# Designing a minibinder for a staphylococcal DUF771 domain-containing protein

Target, a DUF771 domain-containing protein from Staphylococcus: MTTKTWWSMEDLMNESNESRKWIKDNLIKNEEVWKEIESFSYLPKHNNDEYRFVGTKMRAFLENNFKRLKEG

Starting minibinder: MSEEEKKAKLAELAEEMDAILVKILQAFKEEVAIIRIGNESDYMTEEEDKKVKAAMAVAEKKANAIEAIYEAKMEEVRNN

All structures and binding outcomes described here are computed predictions, not measurements.

## Trial 1

Q: What do D18S and K29Q, both in the binder's first helix, do to binding?

A: They are predicted to diminish it greatly. Originally, D18 hydrogen-bonds to target T56 and rests against target K57, while K29 hydrogen-bonds to the backbone of target E38 and S41. The variant cannot be placed reliably on the target. The shorter, uncharged replacements may weaken both attachments, and the starting design remains the parent sequence.

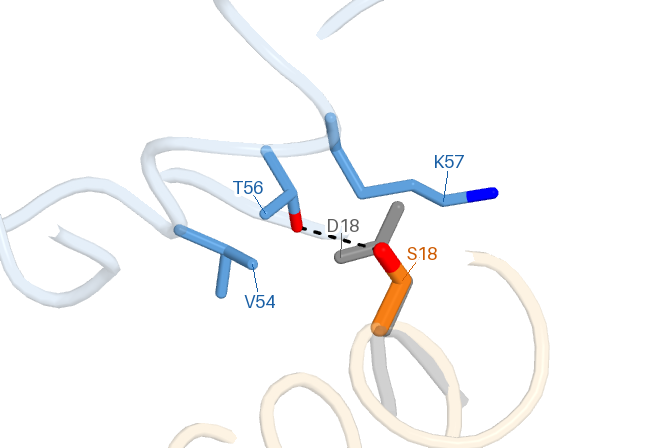
D18S beside target V54, T56 and K57, with the old side chain gray, the new one orange and target residues blue. These views use one predicted model apiece and draw its polar contacts as dashes; the text counts only contacts that most of the models share.

## Trial 2

Q: How does the binder fare with D18L and the loop substitution Y43W?

A: Predicted binding is sharply reduced. L18 still touches target T56 and K57, but its hydrocarbon side chain cannot make the hydrogen bond. Binder Y43 lies against target H46 and N47, whereas W43 reaches only H46. New contacts elsewhere with target T5 and W6 apparently do not compensate.

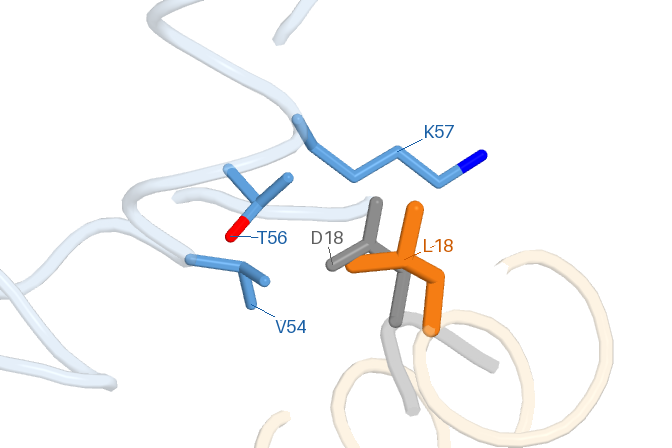
D18L with target V54, T56 and K57.

## Trial 3

Q: What happens when L21Y and L25Y put aromatic rings on the first helix?

A: The pair is predicted to diminish binding severely, leaving no dependable model of the complex. In the parent sequence, L21 meets target T5 and V54, and L25 nestles among target W6, F40, S41 and V54. Rigid tyrosine rings may be too bulky for this shared surface.

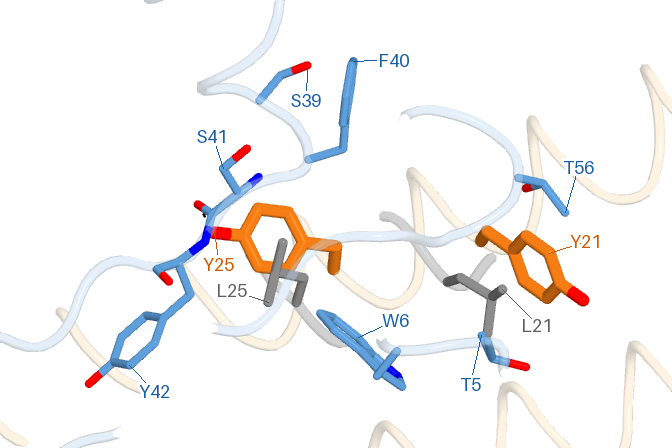
L21Y and L25Y near target T5, W6, F40 and S41.

## Trial 4

Q: What is the effect of L25M with the neighboring Q26R?

A: Predicted binding is reduced. Flexible M25 keeps the leucine's partners and extends to target Y42, R52 and F53. However, R26 makes no lasting contact, whereas Q26 hydrogen-bonds to the backbone of target S39. The binder's D42 also loses its backbone hydrogen bond with target H46. Touching more residues does not guarantee a better design.

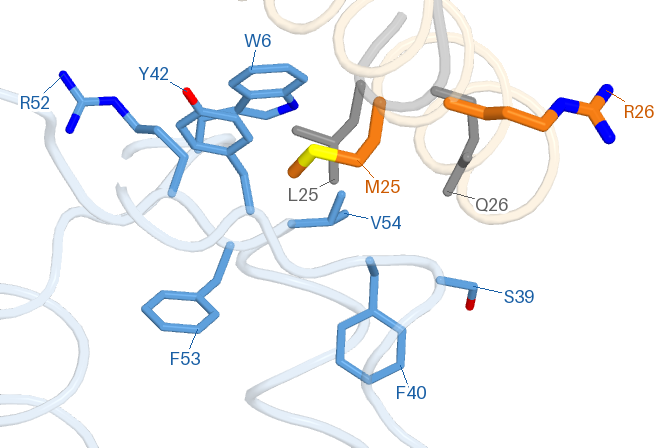
L25M and Q26R with target W6, S39, F40, Y42, R52, F53 and V54.

## Trial 5

Q: How do M44Y in the loop and E67Q in the second helix affect the design?

A: Together they are predicted to boost binding. Y44 keeps the methionine's contact with target K45 and backbone hydrogen bond to target N47, adding a hydrogen bond to target Y42 and contact with target N48. Q67 touches target T5, as E67 does, but also hydrogen-bonds to the backbone of target T3 and T5. Both new side chains can donate hydrogen bonds, which may explain the gain. This variant becomes the parent sequence.

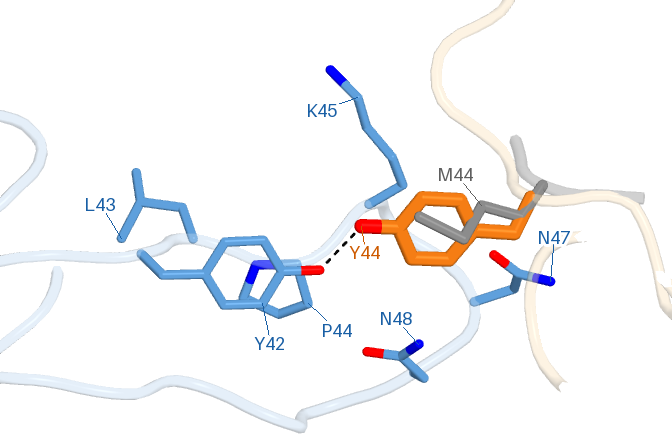
M44Y among target Y42, K45, N47 and N48.

## Trial 6

Q: What follows from a tryptophan on each helix, L21W and M56W?

A: Predicted binding is greatly reduced, and the binder's placement becomes uncertain. In the parent sequence, L21 touches target V54, and M56 lies along target Y42, E50 and R52. Either large ring could crowd the interface; both aromatics tried at binder position 21 accompany heavy predicted losses.

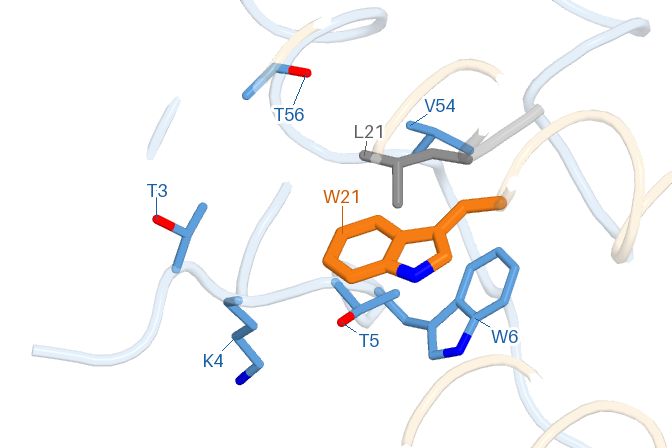
L21W near target T5, W6, V54 and T56.

## Trial 7

Q: What comes of Y43N in the loop and Q67A in the second helix?

A: These substitutions are predicted to diminish binding. N43 loses the tyrosine's hold on target H46 and N47, and binder D42 also comes away from target H46. A67 still touches target T5, but a methyl group cannot reproduce the glutamine's hydrogen bonds to the target backbone. Either loss could contribute.

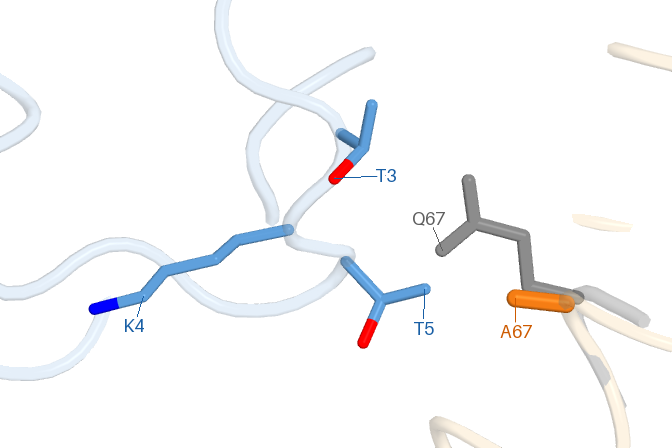
Q67A beside target T3, K4 and T5.

## Trial 8

Q: How does the binder respond to K29M in the first helix and D49F in the second?

A: Predicted binding is much reduced, with no trustworthy bound arrangement. Binder K29 hydrogen-bonds to the backbone of target E38 and S41 and leans on target Y42; binder D49 hydrogen-bonds to target N48. Methionine resembles lysine in shape but lacks its amino group, and phenylalanine is nonpolar, so both polar links are probably forfeited.

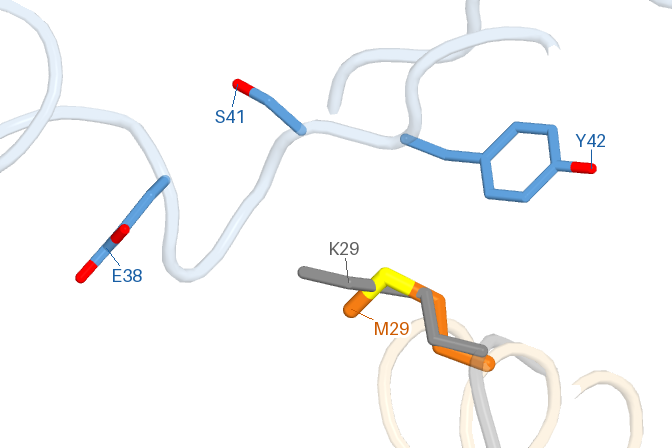
K29M with target E38, S41 and Y42.

## Trial 9

Q: What results from Q26N and K29I, about one turn apart on the first helix?

A: They are predicted to diminish binding markedly, and the model settles on no reliable complex. Asparagine may be too short to reach the backbone of target S39 as Q26 does, and isoleucine cannot donate K29's hydrogen bonds. Every replacement of binder K29 has lost the bound arrangement, suggesting that it is an anchor, though none is tested alone.

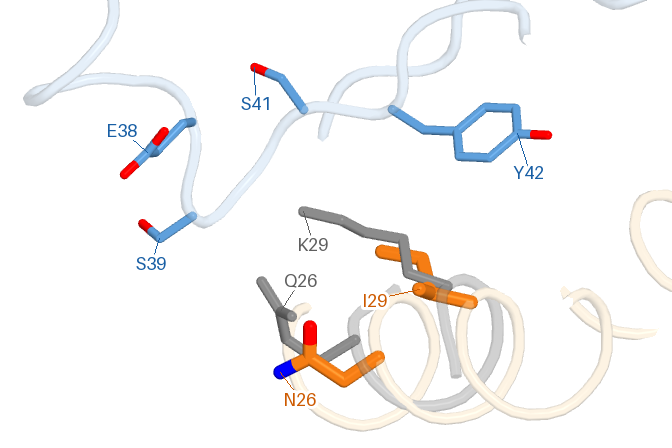
Q26N and K29I beside target E38, S39, S41 and Y42.

## Trial 10

Q: What do Y43S in the loop and M56I in the second helix change?

A: Predicted binding is reduced. Small S43 no longer holds target H46 or N47, and binder D42 again lets go of target H46. Branched I56 only grazes target R52, whereas methionine spans target Y42, E50 and R52. Insufficient reach is a plausible problem at both sites.

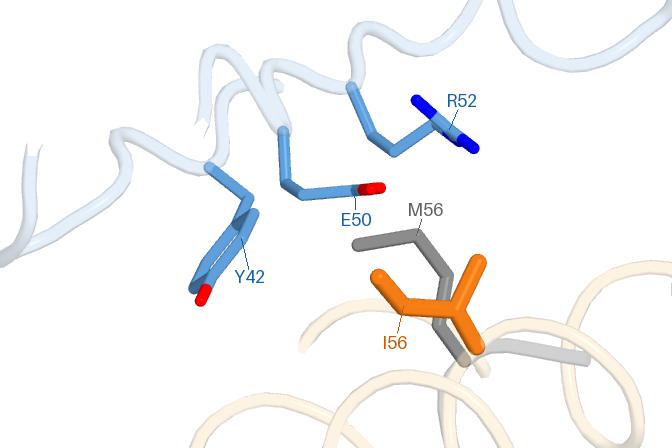
M56I near target Y42, E50 and R52.

## Trial 11

Q: What is the outcome of V32K in the first helix with K53Y in the second?

A: The combination is predicted to diminish binding steeply, and no credible complex emerges. In the parent sequence, V32 only brushes target Y42 and K53 only brushes target E50. Such faint contacts do not explain so large a loss.

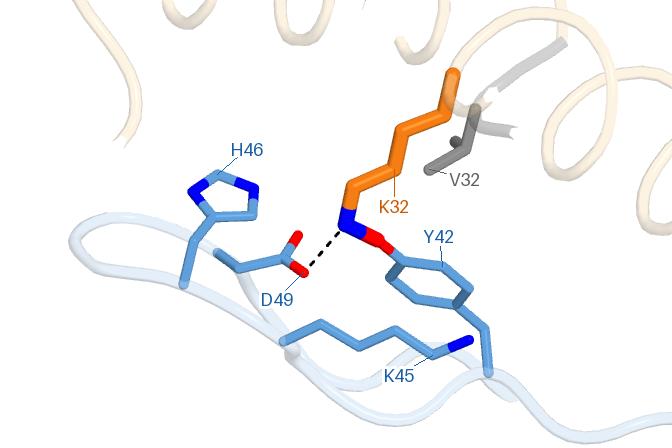
V32K near target Y42, K45, H46 and D49.

## Trial 12

Q: How do V22F in the first helix and the charge reversal D49K in the second perform?

A: Predicted binding is reduced. F22 keeps the valine's contact with target K57 and adds target S39 and F40. Binder K49 trades the aspartate's hydrogen bond to target N48 for one to target N47, and touches target H46. Meanwhile, binder D42 loses its backbone bond with target H46. Disturbing the loop may cost more than the new contacts provide.

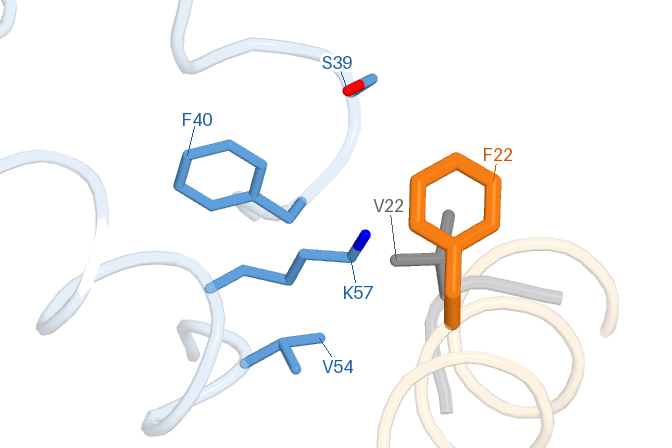
V22F with target S39, F40, V54 and K57.

## Trial 13

Q: What happens with L25N in the first helix and A63M in the second?

A: Predicted binding is greatly improved. N25 still touches target F40 and V54, and now hydrogen-bonds to target W6 and the backbone of target S41, which leucine can only rest against. M63 extends the alanine's contact with target W6 to target T5. Binder F28 and M56 also reach target W6, while binder I24 leaves it.

Satisfying polar groups while enclosing the tryptophan ring plausibly drives the gain, though the substitutions cannot be credited separately. The gain comes despite losing binder Q26's hydrogen bond to target S39 and binder E60's salt bridge with target R52. Both substitutions enter the parent sequence.

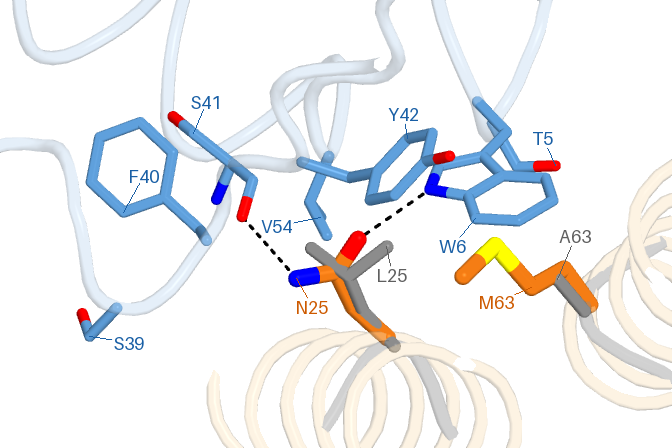
L25N and A63M around target T5, W6, F40, S41 and V54.

## Trial 14

Q: What is the effect of D18G in the first helix and E60A in the second?

A: The pair is predicted to diminish binding. G18 loses the hydrogen bond to target T56 and scarcely meets target T56 or K57; glycine also tends to loosen helices. A60 sits against target W6, which E60 only skims, but binder N25 loses its hydrogen bond to the backbone of target S41. Lost polar links may outweigh the closer packing.

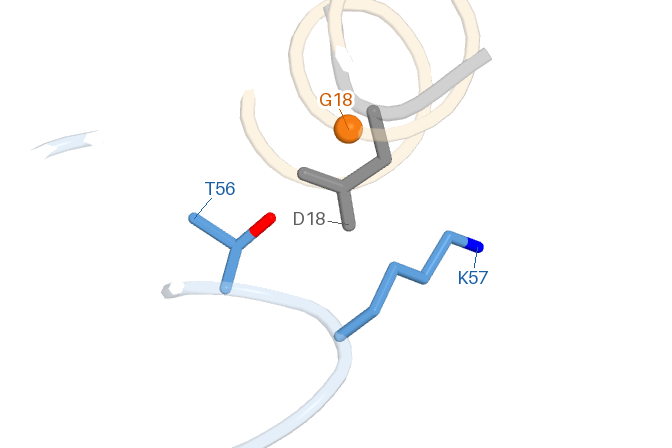
D18G beside target T56 and K57.

## Trial 15

Q: How do the adjacent second-helix substitutions A59I and E60R fare?

A: Predicted binding is strongly reduced. I59 touches target W6, just as alanine does. R60 exchanges the glutamate's faint contact with that ring for a positive charge near target R52, and binder N25 loses its links to target F40 and S41. Repulsion and crowding are both possible causes.

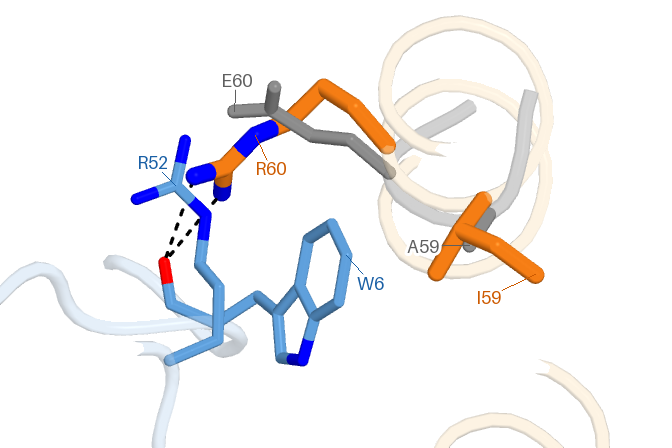
A59I and E60R with target W6 and R52.

## Trial 16

Q: What about A59D and E60P at the same positions?

A: They are predicted to diminish binding drastically, leaving the binder without a dependable position. Aspartate would put a charge where binder A59 meets the largely nonpolar ring of target W6. Binder E60 hardly contacts that ring, but proline lacks a backbone NH and probably disrupts the helix.

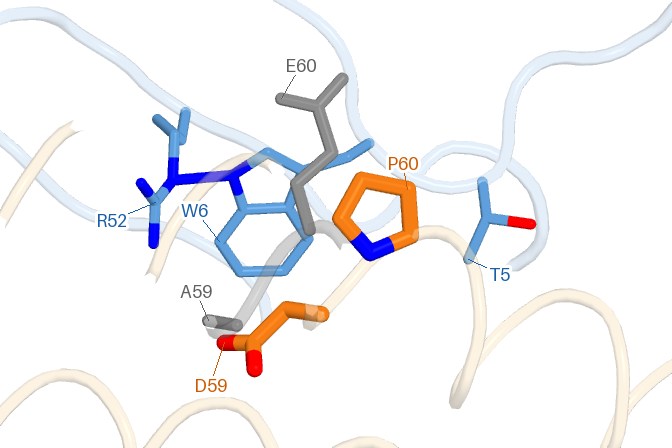
A59D and E60P near target T5, W6 and R52.

## Trial 17

Q: What do Y44S in the loop and M63W in the second helix bring?

A: Predicted binding is substantially reduced. S44 gives up the tyrosine's links to target Y42, K45, N47 and N48, engaging target H46 instead. W63 keeps the methionine's partners, hydrogen-bonds to target T5 and reaches target V54, but binder L21 loses both of those residues. The large ring may displace the first helix while the loop loses its aromatic support.

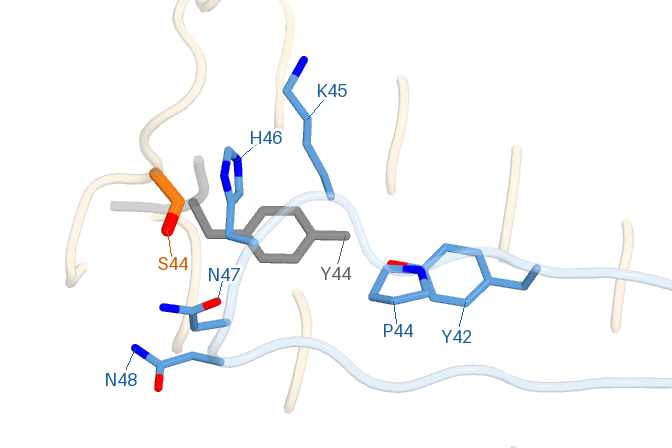
Y44S among target Y42, K45, H46, N47 and N48.

## Trial 18

Q: How do E48Q and M56R, both in the second helix, affect binding?

A: They are predicted to boost it. Binder residue 48 makes no persistent target contact before or after. R56 keeps the methionine's contacts with target W6 and E50, leaves target Y42, and forms salt bridges with target D49 and E50. These attractions seem to outweigh the nearby positive charge of target R52. Binder R36 and N39 also engage target H46.

The contacts point to the arginine, but E48Q removes a negative charge and could help indirectly. Both substitutions join the parent sequence.

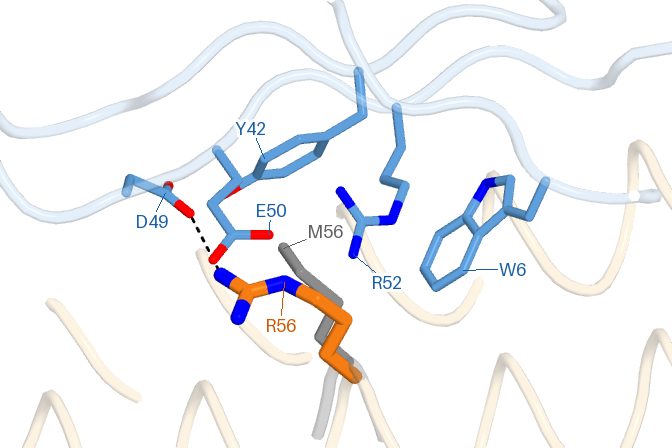
M56R with target W6, Y42, D49, E50 and R52.

## Trial 19

Q: What is the result of V22L in the first helix with E60A in the second?

A: Predicted binding is heavily reduced, and the complex cannot be modelled with confidence. In the parent sequence, V22 rests against target K57 and E60 just grazes target W6. Those contacts do not account for so large an effect from modest substitutions, and the parent sequence stands.

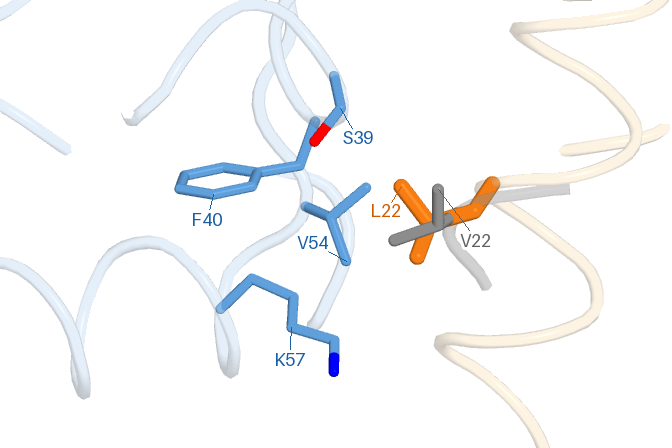
V22L near target S39, F40, V54 and K57.

## The resulting design

The best design, from trial 18, carries L25N, M44Y, E48Q, M56R, A63M and E67Q. Its predicted binding is greatly improved over the start, and its interface is modelled with confidence.

Final sequence: MSEEEKKAKLAELAEEMDAILVKINQAFKEEVAIIRIGNESDYYTEEQDKKVKAARAVAEKKMNAIQAIYEAKMEEVRNN

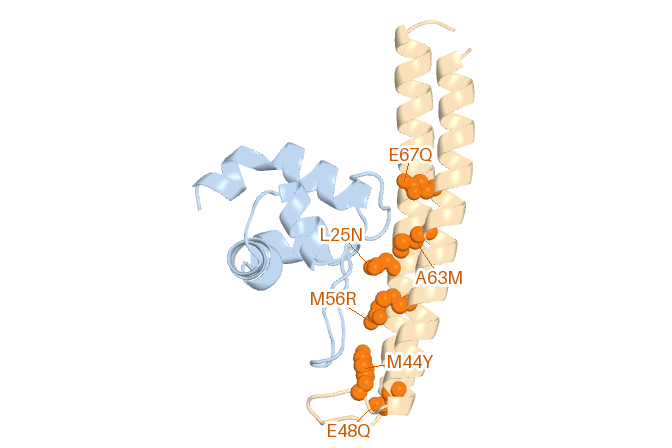
The whole final complex, with the target pale blue, the binder pale orange and side chains that differ from the start as orange spheres.

## What this target wants from a binder

Because substitutions come in pairs, each preference is an inference. Around target W6, the predictions favor nonpolar contact from binder F28, a small A59 and a flexible M63, with a compact hydrogen-bonding N25 linking target W6 and S41. Beside target V54 and K57, they favor modest aliphatic side chains, binder L21 and V22.

The favored polar anchors are binder D18 for target T56, K29 for the backbone of target E38 and S41, and Q67 for the backbone of target T3. A long, positive side chain at binder position 56 suits target D49 and E50. In the binder's loop, the predictions favor tyrosines at 43 and 44, which together cover target H46 to D49, with Y44 also hydrogen-bonding to target Y42.

The predictions argue against bulky aromatics at binder positions 21, 25, 56 and 63, small residues in place of the loop tyrosines, and replacing D18 or K29. They also disfavor bulk or charge at 59, and proline or arginine at 60, where the positive charge has target R52 as its only partner. Above all, they favor well-matched polar groups and preserved neighboring contacts over simply touching more of the target.